# Substitutions in a minibinder directed at bacterial ferredoxin

The target was a bacterial ferredoxin.

Target sequence: MTYVPHIDELACAAHGDCQDIAPDVFRVDDIAVVIGTGPDDLILKAAQACPSAAITVVDSTSGETIYP

Starting binder sequence: PSLREKRRQILREKRIFREIARFARRKMRASKRARVRRLYRRMERLSRRIVRNADKLEPSRALQVMATTMMTLMMLYREIEDILEND

Predicted complex (target, then binder):
């Protein structure tokens, strides 16, 4: 399984939870950006924790939206 | 709240964020410390960003993002205060 996160730049409030949960995947400055890869469960946790729900997660093999 | 009420609240919040942006820019320009300047710059950019983007979001979504943005701004300002108090 390979989860791919996508950032809605309009909705990102740069809170930083995603970077705290998955620091190899997300970096937060003005907004969150994807900087790498990481475990699927951490990517999902980061998306679920985002207070403005700015992160979607897609399964790269199936193309299905995993989150939301 | 009605759509009309939500749009009025968005306008009020935009005024608040514009004031925060102006405050942050003044403090950034007055600050001698690189870390403090960087934090004020982040506050200014984030505040101006939500003012630009609020009308591009559905009203309920915009209010949610505005509330979260205010939390981020408060967090950044507290970090600045912590730096300044440790001098």
């Amino acid at each position: 399984m390979t989860y791919v996160p996508h950032i809605d730049e309009l909705a990102c409030a740069a809170h930083g939870d995603c970077q705290d949960i998955a620091p190899d995947v997300f970096r937060v400055d003005d907004i969150a950006v994807v900087i790498g890869t990481g475990p699927d469960d951490l990517i999902l946790k980061a998306a679920q924790a985002c207070p403005s729900a700015a992160i979607t997660v897609v399964d790269s093999t199936s193309g299905e939206t995993i989150y939301p | 709240p009605s759509l009309r009420e939500k749009r009025r609240q968005i306008l009020r919040e935009k005024r608040i964020f514009r004031e925060i942006a102006r405050f942050a820019r003044r403090k950034m320009r007055a600050s001698k410390r690189a870390r403090v300047r960087r934090l004020y710059r982040r506050m200014e950019r984030l505040s101006r960003r939500i003012v630009r983007n609020a009308d591009k979001l559905e009203p309920s979504r915009a209010l949610q993002v505005m509330a979260t943005t205010m939390m981020t701004l408060m967090m950044l300002y507290r970090e600045i205060e912590d730096i300044l108090e440790n001098d």

None of these binders was made or assayed; all structures and outcomes were computed.

## Binder helix 3 at target His15, Ser52 and Ala53

The first variant, p.Met71Glu, was predicted to make binding stronger than in the starting design. Binder Met71, on helix 3, only grazed target His15, and the glutamate did the same. A carboxylate is a plausible partner for a histidine ring, but the contacts in this model did not account for the gain. The substitution was kept, and this variant became the baseline for the next comparison.

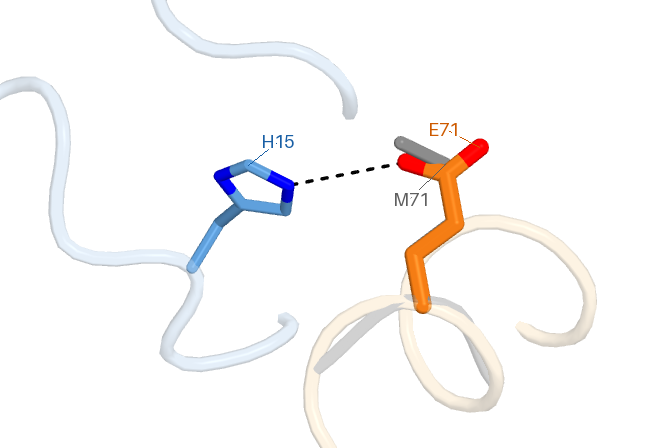
Binder p.Met71Glu beside target His15, with the old side chain in gray, the new one in orange and the target residue in blue. In every panel, a dashed line is a polar contact in that particular model; the text follows the consensus of the predictions, so the two can differ.

The p.Arg61Ile variant was predicted to be a far worse binder. In the baseline, binder Arg61 on helix 3 hydrogen-bonded to the backbone of target Ser52 and Ala53 and rested against Ala53. With isoleucine there, the binder could not be placed reliably on the target. A short, branched hydrocarbon cannot donate hydrogen bonds, which may explain the loss. The baseline was unchanged.

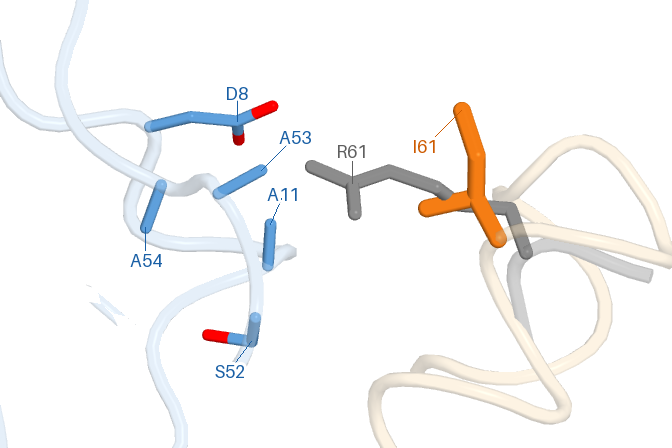
Binder p.Arg61Ile with target Asp8, Ala11, Ser52, Ala53 and Ala54.

The p.Arg61Glu variant was computed to bind far less strongly than the baseline. It also yielded no dependable model of the complex. Glutamate is polar, but its carboxylate accepts hydrogen bonds and could not replace arginine as a donor to backbone carbonyls. Polarity alone therefore seemed insufficient at this site, and arginine was retained.

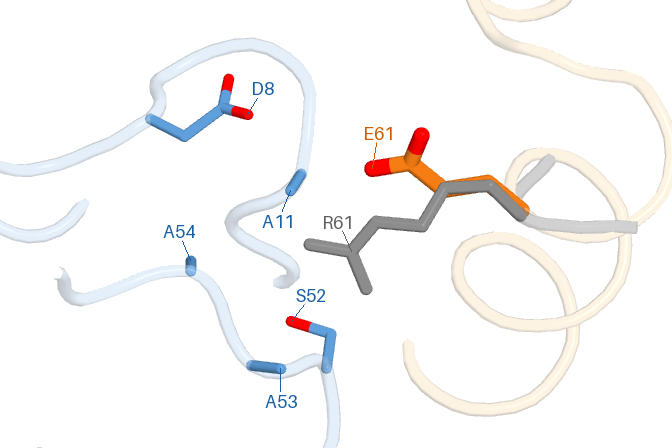
Binder p.Arg61Glu with target Asp8, Ala11, Ser52, Ala53 and Ala54.

## Binder helix 2 and its neighbors at the acidic loops

Against the baseline, p.Arg49Tyr/p.Val65Met was predicted to bind far more weakly. Binder Arg49 on helix 2 had formed a salt bridge with target Glu9, hydrogen-bonded to its backbone and lain against target Ile31. Binder Val65 on helix 3 had packed against target Ala11. The variant had no well-defined binding arrangement. Loss of the positive charge or crowding by the longer methionine could have been responsible, but the effects could not be separated. Neither substitution was kept.

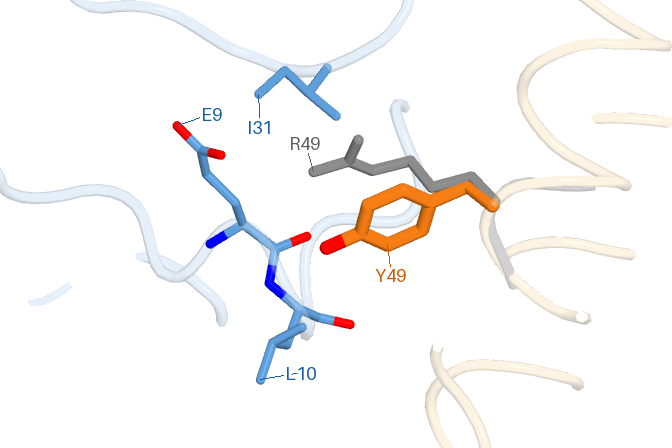
Binder p.Arg49Tyr, superimposed on the baseline pose, with target Glu9, Leu10 and Ile31.

The pair p.Arg49Leu/p.Leu57Phe greatly weakened predicted binding. Leucine at binder position 49 could offer hydrophobic surface but none of arginine's polar bonds to target Glu9. Binder Leu57, in the loop between helices 2 and 3, had lain against target Leu10, where phenylalanine would need more room. The orientation of the binder became uncertain, and the pair was dropped. Both paired variants had removed binder Arg49, which suggested that it mattered, although it was never changed alone.

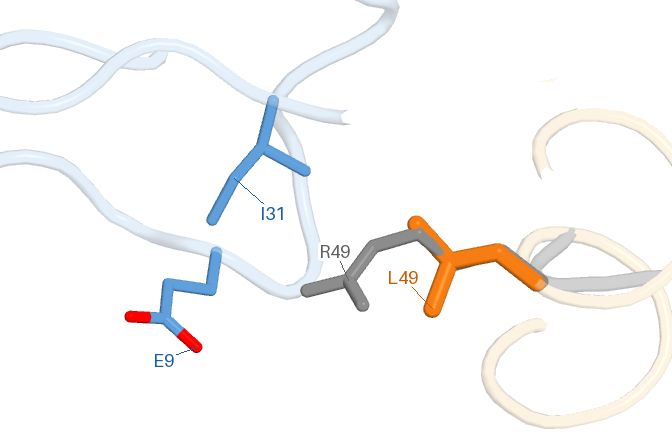
Binder p.Arg49Leu, superimposed on the baseline pose, with target Glu9 and Ile31.

If p.Arg42Val were made, binding would be expected to be severely compromised. Binder Arg42 on helix 2 had only brushed target Val28 and Asp29, yet the valine variant gave no trustworthy complex. Such light contacts did not explain so large an effect. The arginine may have supplied longer-range attraction to target Asp29 and Asp30, or the β-branched valine may have suited the helix poorly. Arginine stayed.

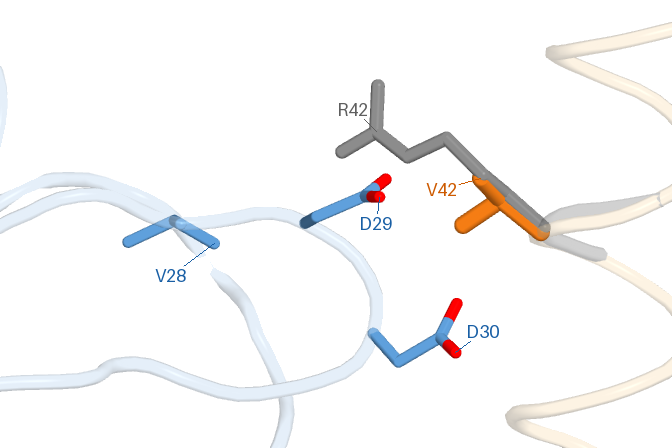
Binder p.Arg42Val, superimposed on the baseline pose, with target Val28, Asp29 and Asp30.

According to the prediction, p.Arg45Tyr would make binding weaker. Binder Arg45 on helix 2 had packed against target Asp30 and formed a salt bridge with it; tyrosine preserved only the packing. Nearby, binder Arg42 and Arg49 gained hydrogen bonds to the backbone of target Asp29 and Cys12, respectively, and binder Leu46 settled against target Ala14. Binder Arg49 also lost its salt bridge to target Glu9. The new contacts apparently did not make up for the lost charge pairing at target Asp30, and the substitution was set aside.

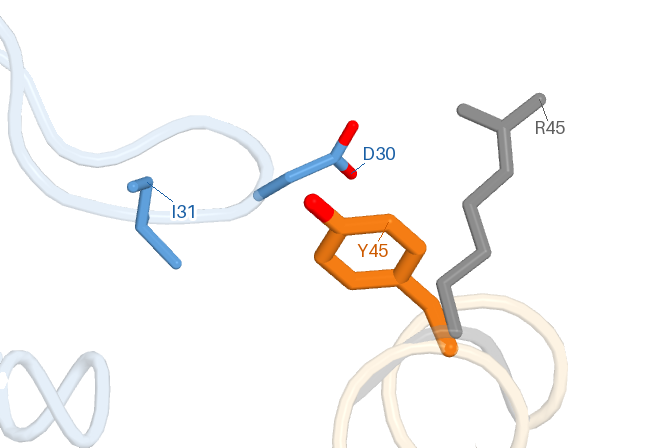
Binder p.Arg45Tyr with target Asp30 and Ile31.

## Binder helices 2 and 3 around target Ala13 and Ser52

The p.Thr69His substitution was predicted to be a roughly neutral change. Binder Thr69 on helix 3 had scarcely reached target Ala13, whereas histidine packed against it and hydrogen-bonded to the backbone of target Cys12. Binder Leu46 also gained contact with target Ala13. In exchange, binder Arg49 lost its salt bridge to target Glu9, and binder Arg61 and Thr68 lost packing against target Ala53 and Ala13, respectively. Gains and losses may have cancelled, and the baseline stood.

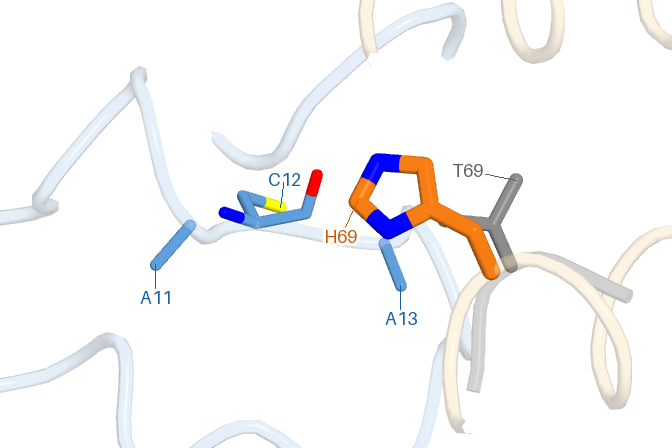
Binder p.Thr69His with target Ala11, Cys12 and Ala13.

The p.Arg61Met variant was predicted to bind much less strongly than the baseline. Methionine made only glancing contact with target Ser52, and the hydrogen bonds to the backbone of target Ser52 and Ala53 disappeared, as did the salt bridge from binder Arg49 to target Glu9. Methionine is long and flexible like arginine, so the result pointed to a need for the positively charged, hydrogen-donating tip. It was not carried forward.

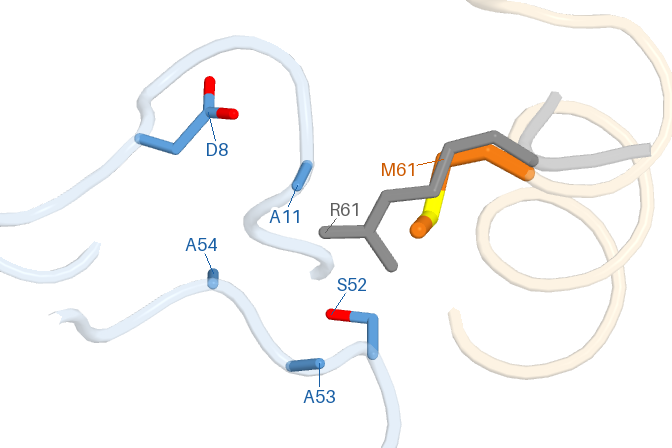
Binder p.Arg61Met with target Asp8, Ala11, Ser52, Ala53 and Ala54.

Compared with the baseline, p.Leu46Tyr gave far weaker computed binding. Binder Leu46 on helix 2 had been in marginal contact with target Ala13, Ala14 and Asp30. Tyrosine packed against target Ala14 and Asp30 and hydrogen-bonded to the backbone of target Asp29, while binder Arg49 lost its salt bridge to target Glu9. These contacts did not readily explain the size of the loss. The large ring may have been difficult to accommodate between the target loops, and leucine was retained.

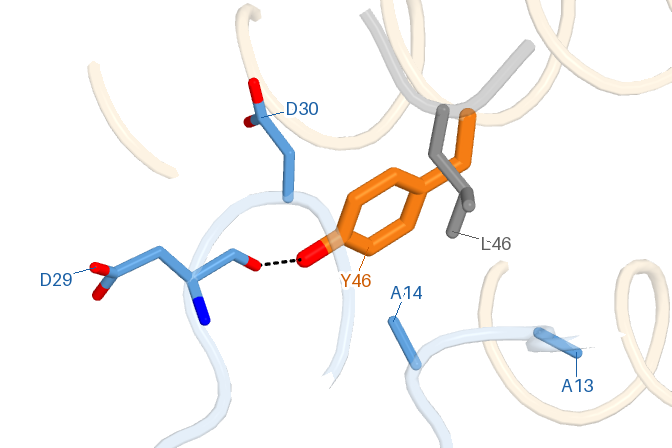
Binder p.Leu46Tyr with target Ala13, Ala14, Asp29 and Asp30.

The p.Thr68Ala substitution improved predicted binding. Binder Thr68 on helix 3 had contacted target Ala13, His15, Pro51 and Ser52. Alanine kept only the contacts with Pro51 and Ser52, and binder Thr72 now packed against target His15. The smaller, helix-favoring residue may have let helix 3 sit more comfortably on the target. The salt bridge from binder Arg49 to target Glu9 was lost here too, so its loss alone was unlikely to explain the earlier declines. This variant became the baseline, carrying p.Thr68Ala/p.Met71Glu.

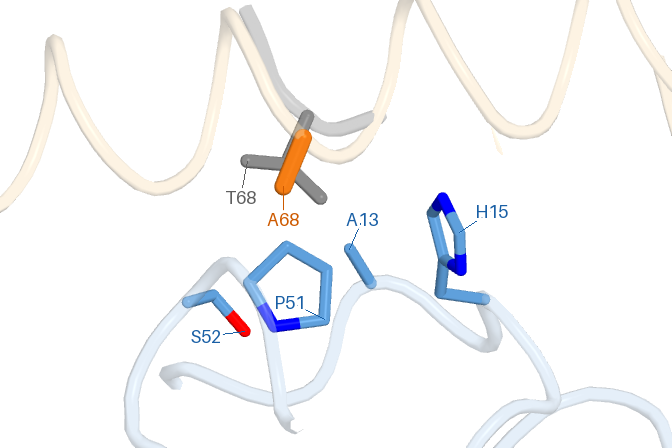
Binder p.Thr68Ala with target Ala13, His15, Pro51 and Ser52.

If p.Arg61Lys/p.Thr72Ala were introduced, binding would be expected to suffer. Lysine at binder position 61 kept the hydrogen bonds to the backbone of target Ser52 and Ala53, though not the packing against Ala53. Binder Thr72 on helix 3 had hydrogen-bonded to the backbone of target Ala13 and packed against target Ala14 and His15; alanine hardly reached any of them. The missing threonine hydroxyl was a plausible cause, but this variant did not isolate it. The pair was not adopted.

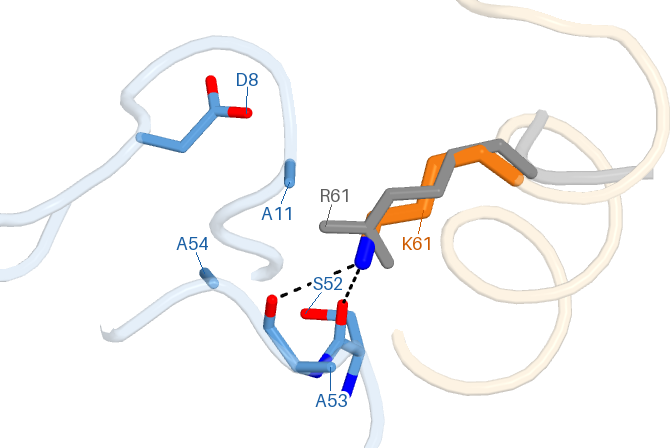
Binder p.Arg61Lys, from the variant that also carried p.Thr72Ala, with target Asp8, Ala11, Ser52, Ala53 and Ala54.

By the prediction, p.Thr72Tyr would make binding far weaker. The binder no longer had a settled position on the target, so no new contacts could be assigned. Tyrosine also has a hydroxyl, but carries it at the far end of a bulky ring, where it probably could not reproduce threonine's close bond to the backbone of target Ala13. The site appeared to suit a small polar side chain, and threonine remained.

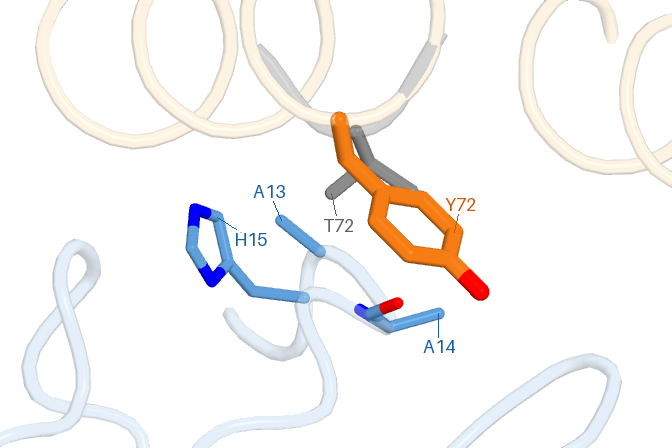
Binder p.Thr72Tyr, superimposed on the baseline pose, with target Ala13, Ala14 and His15.

The p.Arg61Lys/p.Thr69Met variant was predicted to be a better binder. Lysine again preserved the hydrogen bonds to the backbone of target Ser52 and Ala53, and methionine packed against target Ala13, which threonine had only skimmed. On helix 2, binder Arg42 gained a salt bridge to target Asp30, and binder Leu46 packed against target Ala14 and Asp30. Binder Thr72 lost its packing against target His15. Neither substitution could be credited alone, but lysine was evidently tolerated, which cast more suspicion on p.Thr72Ala in the earlier pair. Both substitutions entered the baseline.

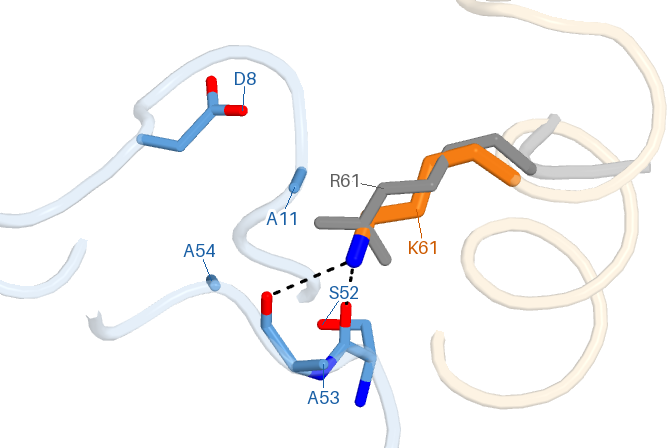
Binder p.Arg61Lys, from the variant that also carried p.Thr69Met, with target Asp8, Ala11, Ser52, Ala53 and Ala54.

## Binder position 64 at target Pro51, and helix 2 position 47

The p.Gln64Trp variant was predicted to bind less strongly than this baseline. Binder Gln64 on helix 3 had hydrogen-bonded to the backbone of target Pro51 and lain against target Ser52. Tryptophan maintained those interactions and added packing against Pro51, but binder Val65 lost its packing against target Ser52. The bulky indole may have gained its own contact at the expense of its neighbor's fit. Glutamine was retained.

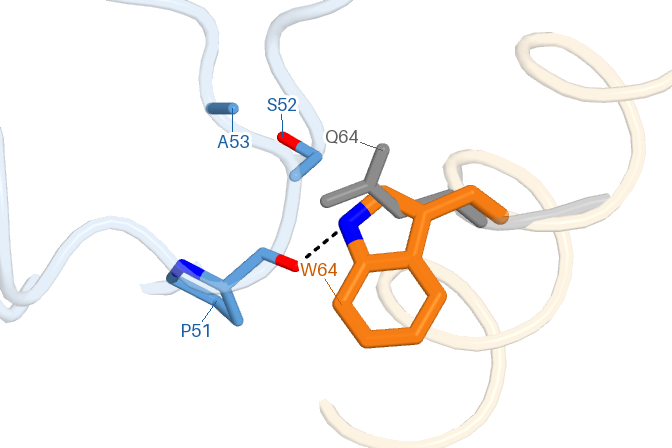
Binder p.Gln64Trp with target Pro51, Ser52 and Ala53.

Against the baseline, p.Ser47Ala was about equivalent in predicted binding. Neither serine nor alanine at this position on binder helix 2 made a consistent contact with the target, in keeping with the lack of a clear effect. The substitution was not carried forward.

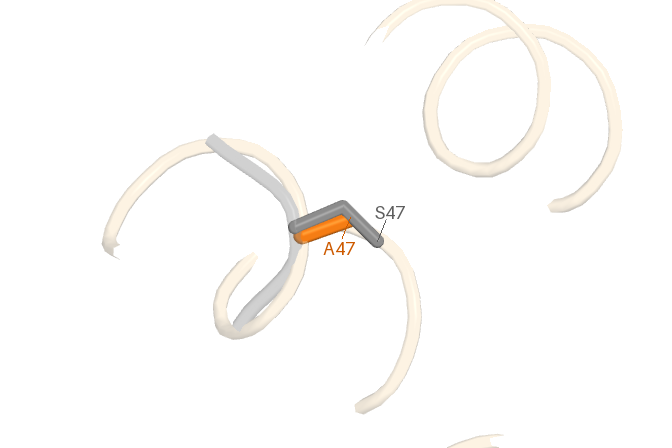
Binder p.Ser47Ala, with no target residue near enough to be drawn.

## The resulting interface

The best design overall carried p.Arg61Lys/p.Thr68Ala/p.Thr69Met/p.Met71Glu and was predicted to bind far better than the starting design. Its interface was modelled with confidence, and in it binder Glu71 formed a hydrogen bond with target His15.

Final binder sequence: PSLREKRRQILREKRIFREIARFARRKMRASKRARVRRLYRRMERLSRRIVRNADKLEPSKALQVMAAMMETLMMLYREIEDILEND

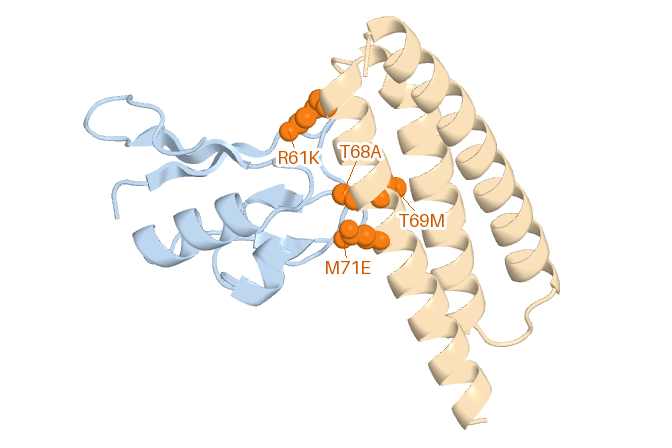
The whole final complex, with the target in pale blue, the binder in pale orange and the side chains that differ from the start as orange spheres.

The predictions favored a binder that presented positive charge to the target's acidic loops and hydrogen-bond donors to its exposed backbone. On binder helix 2, this meant arginines at positions 42 and 45, paired with target Asp30, and probably also at 49, which reached the backbone of target Glu9, Cys12 and Asp30. Leucine was preferred to tyrosine at binder position 46. Binder Asn53, Lys56 and Leu57 surrounded target Leu10, although their individual contributions were not established.

On binder helix 3, the predictions favored arginine or lysine at position 61 for the backbone of target Ser52 and Ala53, glutamine at 64 for that of target Pro51, and threonine at 72 for that of target Ala13. A small alanine suited binder position 68, and glutamate suited 71, beside target His15. Binder Val65, Met69 and Met75 supplied hydrophobic packing against target Ala11, Ala13 and His15, respectively, with Met69 supported only in combination with binder Lys61.

The predictions argued against replacing the binder's interface arginines with uncharged residues, against an acidic residue at position 61, and against large aromatic rings at positions 46, 64 and 72. Additional contacts did not in themselves signal better predicted binding; side chains that fitted the available space and preserved the bonds to the target backbone generally fared better.